Side-chain replacements in a minibinder against a COX assembly protein

The target is the COX assembly mitochondrial protein from Trichomonascaceae.

Target sequence: MSSTPATAHTNLSSETSSTTATSASSGRKVPAWMLAPYEEKEVRARCQEQADRMCADKFLAFGRCSEKNQLLFSWKCAEQKKAMIDCVAYWGSTEKFEEVQDRYITEKQEKLRKEGRL

Starting binder sequence: QRRRRRRRRRRREEFFILFWAIRDEDIFETALKALQRALFKLVMKARENGEDPDEVIEDLDDALFEFFILFLKAKKKQ

Folding the sequences together gives this model.
């Protein structure tokens, strides 16, 4: 990510150096800031779609358990609840978000190269 | 603590706003999908803010119980 920890006790040295000395001053410092707001929205949508696919069966299992056990669901369906929660936390982790973001940025850079942005 | 309770209340409100914005009124599976999508958006927001996703989920325990009540109502109306 970008050098957010620049607010450490030596914040001046980190932030100032990265803003002026980097040859990526043309906007190459970190993938996230390269993205326009609509591109960031697209990355989040891709993360959402991925989590939808990976976690759908776990949410269905919780729903079926809840339907079967009615008012007792919080007690009887704790395992299914944990599984769906763990799935959402895993696919929403920083690691998984950055994987999707990196793929998106790679696709964007390749598209620009092919369109004569060479 | 008091700040933790305010955070829990704010997250609960945000969860239900997202759920109602996403929910389709008629279908059992659609309601579960809305739950999944709302919960995931809150996890992603926590990640962006540097917050612990597990803490966000713990703050939503009461909201998840209320979801079950609404879920049963939605199924009855199908």
């Amino acid at each position: 990510m970008s050098s957010t920890p620049a607010t450490a006790h030596t914040n001046l040295s980190s932030e100032t150096s990265s803003t002026t000395a980097t040859s990526a001053s043309s906007g190459r410092k970190v993938p996230a800031w390269m993205l326009a707001p609509y591109e960031e929205k697209e990355v989040r949508a891709r993360c959402q779609e991925q989590a939808d696919r990976m976690c759908a069966d776990k949410f269905l299992a919780f729903g079926r358990c809840s339907e079967k056990n009615q008012l007792l669901f919080s007690w009887k369906c704790a395992e299914q609840k944990k599984a769906m929660i763990d799935c959402v936390a895993y696919w929403g982790s920083t690691e998984k978000f950055e994987e999707v973001q990196d793929r998106y940025i790679t696709e964007k850079q390749e598209k620009l190269r092919k369109e004569g942005r060479l | 603590q008091r700040r933790r309770r305010r955070r829990r209340r704010r997250r609960r409100e945000e969860f239900f706003i997202l759920f109602w914005a996403i929910r389709d009124e008629d279908i059992f599976e659609t309601a579960l999908k809305a739950l999944q999508r709302a919960l995931f958006k809150l996890v992603m927001k926590a990640r962006e803010n540097g917050e612990d996703p597990d803490e966000v989920i713990e703050d939503l325990d009461d909201a998840l119980f209320e979801f079950f009540i609404l879920f049963l109502k939605a199924k009855k109306k199908q």

Every structure and binding effect described here is computed rather than measured.

1. Replacing L32 and K75 together (L32G, K75H) is predicted to make the binder bind the target far worse. In the starting design, L32 on helix 1 rests against the target's L60 and G63, while K75 on helix 2 forms a salt bridge with the target's E67. Glycine removes a hydrophobic side chain and tends to loosen a helix, and histidine is shorter than lysine and mostly uncharged. Either could hurt, but the mutant cannot be placed reliably on the target. The starting design remains the parent sequence, the best so far, from which the next mutant is made.

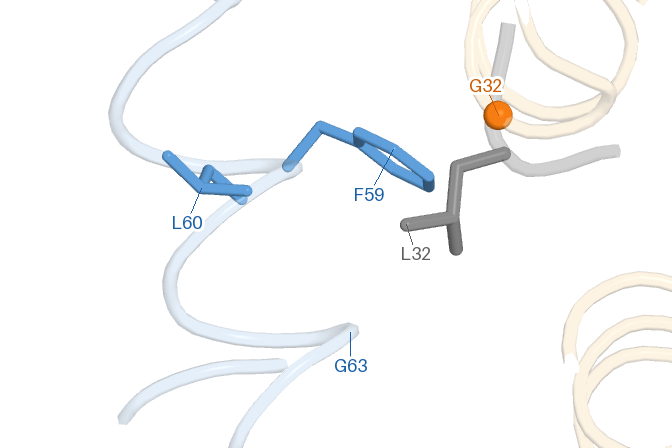
L32G near target residues F59, L60 and G63, with the old side chain in gray, the new one in orange and the target's residues in blue. The close-ups each come from a single predicted structure, whose polar contacts are dashed; some don't hold up in repeat predictions, and the text doesn't count them.

2. If the binder takes on Q36R and V43F, both on helix 1, its predicted engagement with the target is about the same. Q36 hydrogen-bonds to the target's D52 side chain and the backbone of A51 and D52; arginine trades these bonds for a salt bridge with D52. At position 43, phenylalanine keeps contact with target V88 and meets A89 instead of G92, while the binder's F40 loses V88. Gains and losses may cancel, and neither replacement is kept.

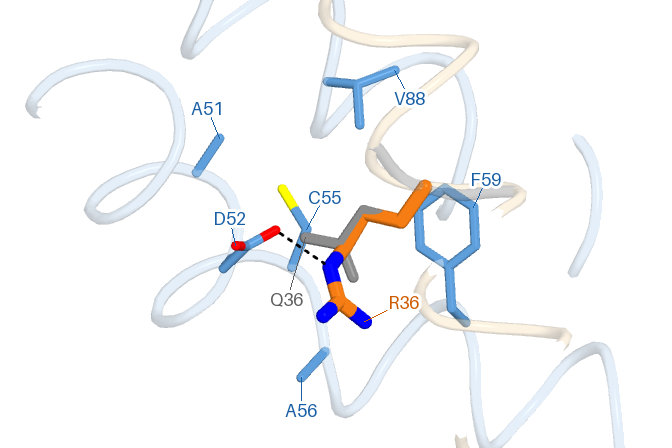
Q36R with target residues A51, D52, C55, A56 and F59.

3. E48V with F68Y is expected to render the binder less potent than the parent sequence. E48 on helix 1 pairs with the target's R44, a salt bridge that valine cannot form. F68 on helix 2 lies against target S66 and F73, where tyrosine's hydroxyl might lack room or a partner. The modelled complex is too uncertain to confirm either idea, and both replacements are dropped.

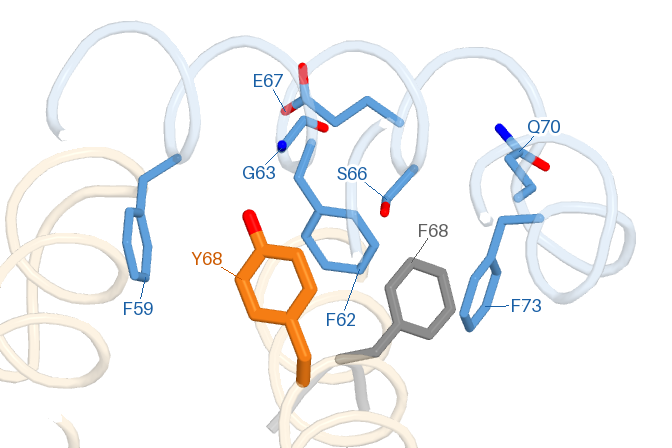
F68Y with target residues F62, S66, E67 and F73.

4. With L35I and R37Y on helix 1, the binder is predicted to hold the target more loosely. L35 leans on target F59, and R37 lies along target Q48 and pairs with D52. Isoleucine branches close to the backbone and fills space differently from leucine, while tyrosine removes a positive charge beside an acidic residue. These are only possible causes, since no dependable arrangement emerges for the mutant. The parent sequence stands.

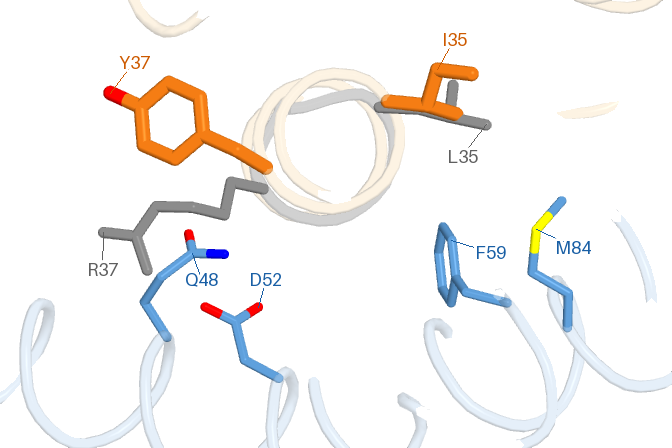
R37Y and L35I with target residues Q48, D52, F59 and M84.

5. By the model's reckoning, the M44Q and F65D mutant is a stronger binder than the parent sequence. On helix 1, M44 touches target C47, G92 and F97, whereas glutamine hydrogen-bonds to the backbone of the target's R44. On helix 2, D65 keeps the contact that phenylalanine makes with target F73 and adds a salt bridge to target K81, which also gains a backbone hydrogen bond with the binder's D61. Both new polar groups find partners, which plausibly explains the gain, though their shares cannot be separated. Both are carried forward.

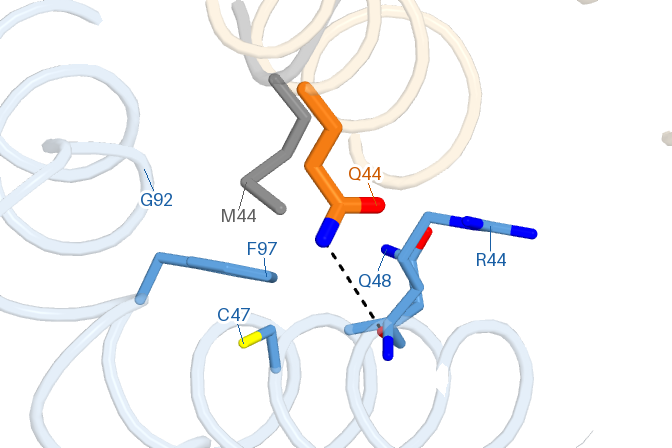
M44Q with target residues R44, C47, G92 and F97.

6. I57K and F68V, both on helix 2, make the binder bind better in the prediction. Like isoleucine, K57 touches target I85, but it also reaches A89 and forms a salt bridge with D86. Lysine seems suited to this spot, offering a hydrocarbon stem to the nonpolar residues and a charged tip to the acid. V68 retains the parent sequence's contacts with target F62 and F73, suggesting that a ring is unnecessary there. Despite some losses elsewhere, including the backbone bond between binder D61 and target K81, the pair joins the parent sequence.

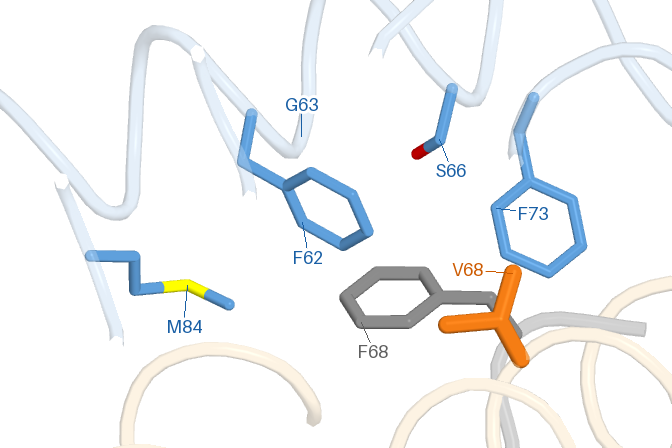
F68V with target residues F62, S66 and F73.

7. If the binder takes on F40H and K75R, its engagement is predicted to be severely impaired. F40 on helix 1 nestles among target C47, Q48, A51, V88, W91 and G92. The smaller, more polar histidine keeps only A51 and V88, adding a hydrogen bond to D52, and the binder's Q36 and Q44 lose bonds to the target backbone. R75 preserves the salt bridge with target E67, so poorer packing at position 40 is the likelier cause. The mutant is discarded.

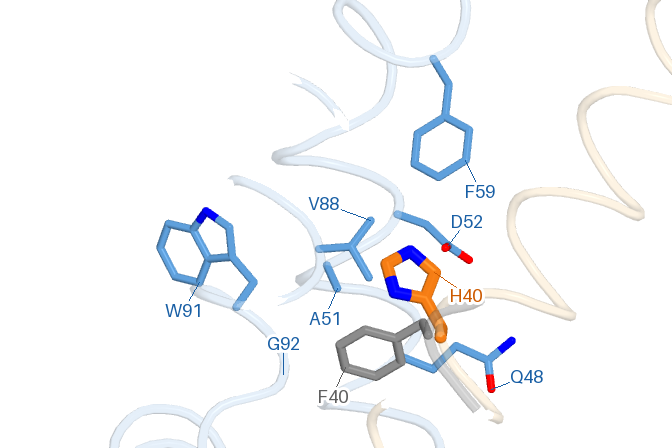
F40H with target residues A51, D52, V88, W91 and G92.

8. L35K with K57G is expected to leave the binder far less potent than the parent sequence. L35 only grazes target F59, but lysine would bring a charge close to that nonpolar ring. Glycine at 57 removes the side chain that reaches target I85, A89 and D86, and may destabilize helix 2. With no trustworthy placement of the mutant, these remain inferences. Neither replacement is kept.

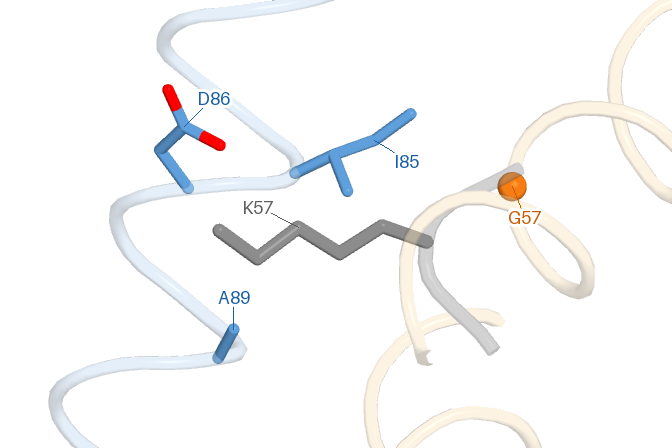
K57G with target residues I85, D86 and A89.

9. Given E29D, R37L and L60F, the binder is predicted to hold the target much more loosely. On helix 1, D29 loses glutamate's faint contact with the target's L60, and L37 stays against target Q48 but offers D52 no positive charge. The binder's own position 60, on helix 2, meets target I85 more fully as phenylalanine. Elsewhere, binder F40 loses target W91, and Q36 and Q44 lose bonds to the target backbone. Helix 1 may be seated less well, though no single replacement can be blamed. The parent sequence is unchanged.

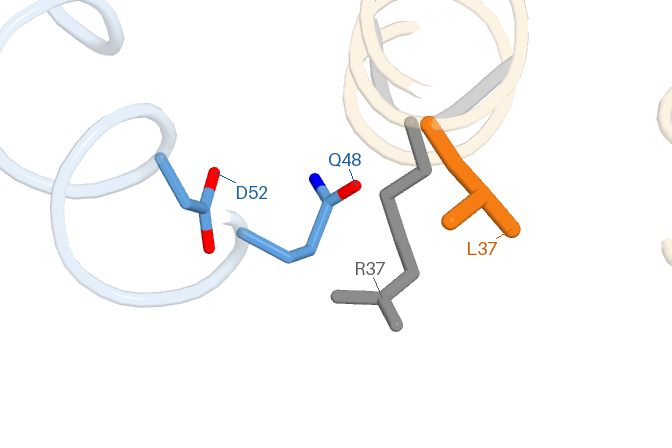
R37L with target residues Q48 and D52.

10. The model rates the V43Y, Q44K and R47S mutant a weaker binder than the parent sequence. Y43 adds target A89 to valine's contacts with V88 and G92. However, K44 gives up the hydrogen bond to the target's R44 backbone and only skims G92 and F97. Serine at 47 just brushes target G92 and T94, where arginine lies against T94 and F97. Thinner contact along this end of helix 1 may be responsible, and all three are dropped.

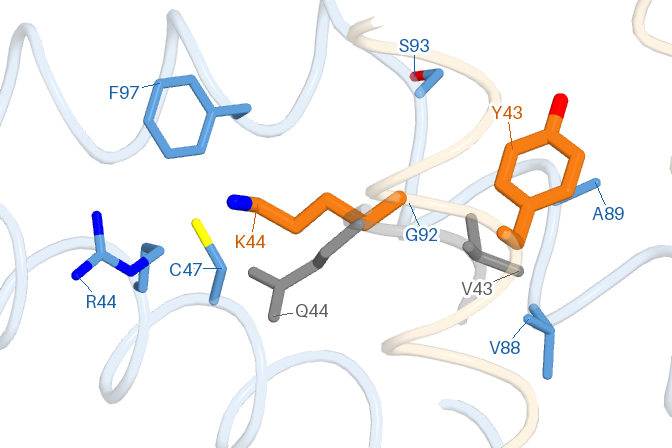
V43Y and Q44K with target residues R44, V88, A89, G92 and F97.

11. F19L and D61S make little difference to predicted binding. Position 19 on helix 1 has no lasting contact with the target as either residue. On helix 2, D61 touches target I85 and forms a salt bridge with K81; serine instead hydrogen-bonds to K81, and the binder's D65 settles against that lysine, perhaps compensating. The salt bridge from binder K75 to target E67 also disappears without evident net cost. The parent sequence is retained.

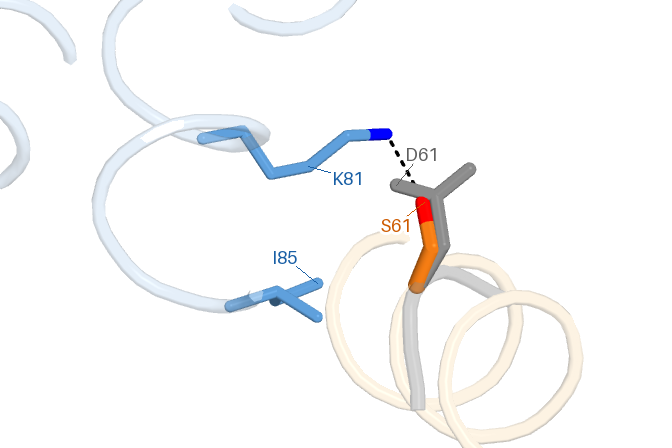
D61S with target residues K81 and I85.

12. If the binder takes on F28L, V43F and R47M, all on helix 1, its modelled engagement is roughly preserved. Position 28 moves from target G63 to S66 and E67, and F43 adds target A89. M47 loses arginine's close contact with target T94 and F97, and binder Q44 loses its bond to the target backbone. Added packing may offset these losses, or those contacts may matter little. None of the three is adopted.

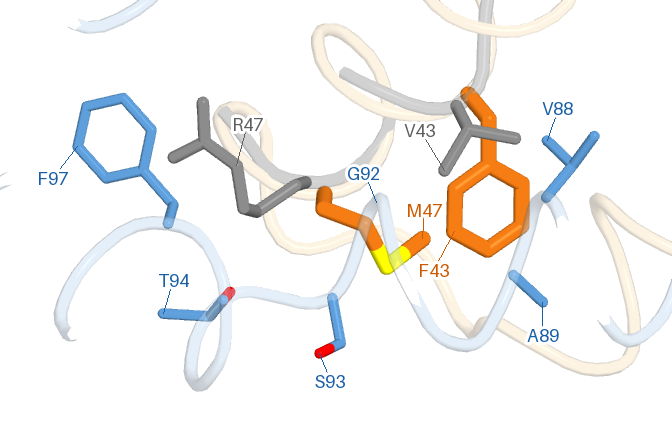
V43F and R47M with target residues V88, A89, G92, T94 and F97.

13. R37A with F40A is computed to render the binder far less potent. A37 makes a backbone hydrogen bond with target Q48 but has no charge to offer D52. Of the broad target patch that phenylalanine covers, A40 reaches only Q48. Together with the F40H mutant, this suggests that position 40 needs a large nonpolar ring, although neither mutant changes it alone. Both replacements are rejected.

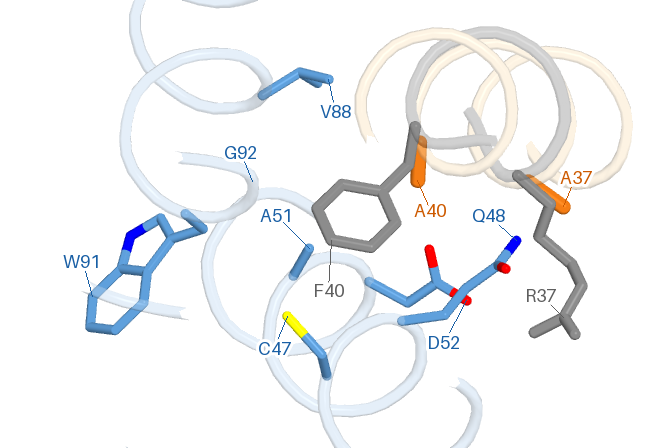
F40A and R37A with target residues C47, Q48, A51, D52, V88 and W91.

14. With R9Y, R37K and L64T, the binder is predicted to hold the target more tightly. Position 9 on helix 1 makes no consistent target contact before or after. K37 stays positive, but loses the salt bridge to target D52 and scarcely reaches Q48. On helix 2, T64 keeps leucine's contacts with target F62, K81 and M84 but releases I85. The binder's L60 now meets I85, and its L35 reaches target M84. This repacking may help, but the contacts do not clearly explain the gain. The D52 bridge seems dispensable, as does the bond from binder Q36 to target A51, also lost here. All three replacements are carried forward.

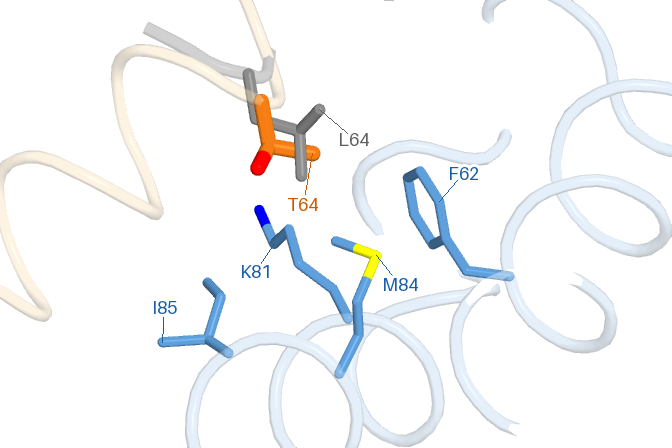
L64T with target residues F62, K81, M84 and I85.

15. By the model's reckoning, the L39I and D61T mutant is a weaker binder than the parent sequence. I39 on helix 1 keeps target F59 and adds V88, while T61 still touches target K81 but loses the salt bridge and the contact with I85. The D61S mutant tolerates similar losses, so charge alone is an unlikely explanation. Threonine's lack of serine's hydrogen bond may matter, as may placing two β-branched residues in helices. Neither is kept.

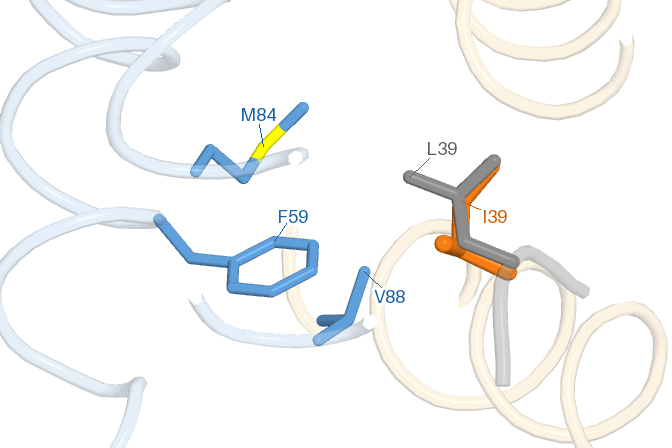
L39I with target residues F59, M84 and V88.

16. A31F and V43F, both on helix 1, are predicted to make the binder bind better. A31 has no stable target contact, and F31 only lightly touches target G63. F43 covers target V88, A89 and G92, as valine does in this parent sequence. The new contacts lie mostly nearby: binder F28 gains target L60 and R64, and binder R47 hydrogen-bonds to the backbone of target G92. Since earlier mutants containing V43F are neutral, the gain may depend on F31 or on the changed background. Both replacements are kept.

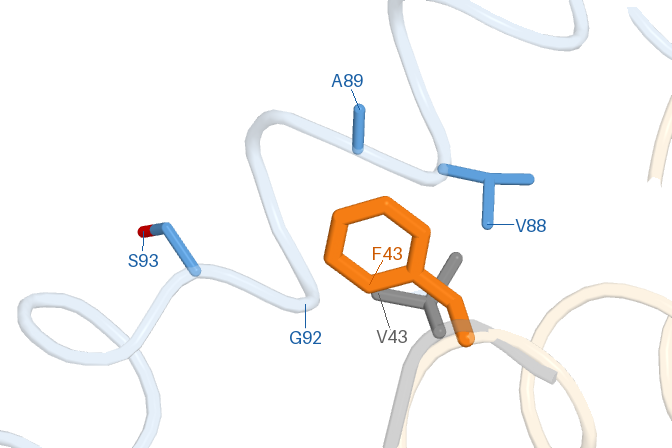
V43F with target residues V88, A89, G92 and S93.

Mutant 16 is the best design overall and is predicted to bind far better than the start, with a confidently modelled interface. It carries R9Y, A31F, R37K, V43F, M44Q, I57K, L64T, F65D and F68V.

Final binder sequence: QRRRRRRRYRRREEFFILFWAIRDEDIFETFLKALQKALFKLFQKARENGEDPDEVKEDLDDATDEFVILFLKAKKKQ

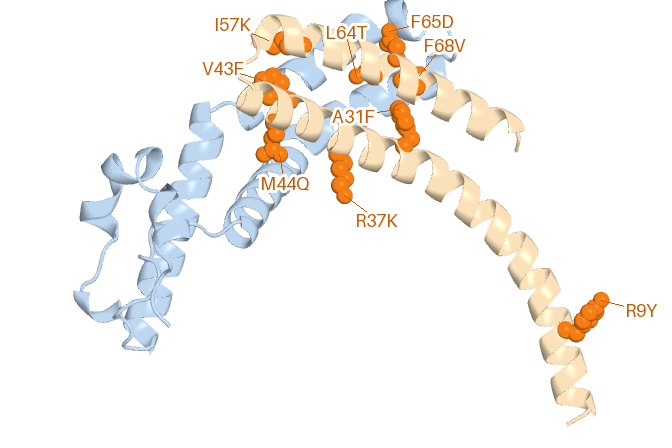
The whole final complex, with the target in pale blue, the binder in pale orange and the side chains that differ from the start as orange spheres.

The predictions favor a binder with a hydrophobic face flanked by matched charges, though each preference is inferred from combined replacements. On helix 1, F40 appears central, covering the target patch around C47, A51 and W91. Leucines at 35 and 39 suit target F59, F28 and L32 cover target L60, and phenylalanine fits at 43. The favored polar residues on this helix are glutamine at 36 and 44, a positive side chain at 37, a long one such as arginine at 47, and glutamate at 48 opposite target R44.

On helix 2, the predictions favor lysine at 57 for target I85 and D86, aspartates at 61 and 65 around target K81, and the modestly sized T64 and V68 against target F62. Serine is tolerated at 61, and the bridge from K75 to target E67 appears optional. They argue against shrinking F40 or making it polar, putting glycine at 32 or 57, charging position 35, removing the charge at 37, and combining β-branched residues at 39 and 61.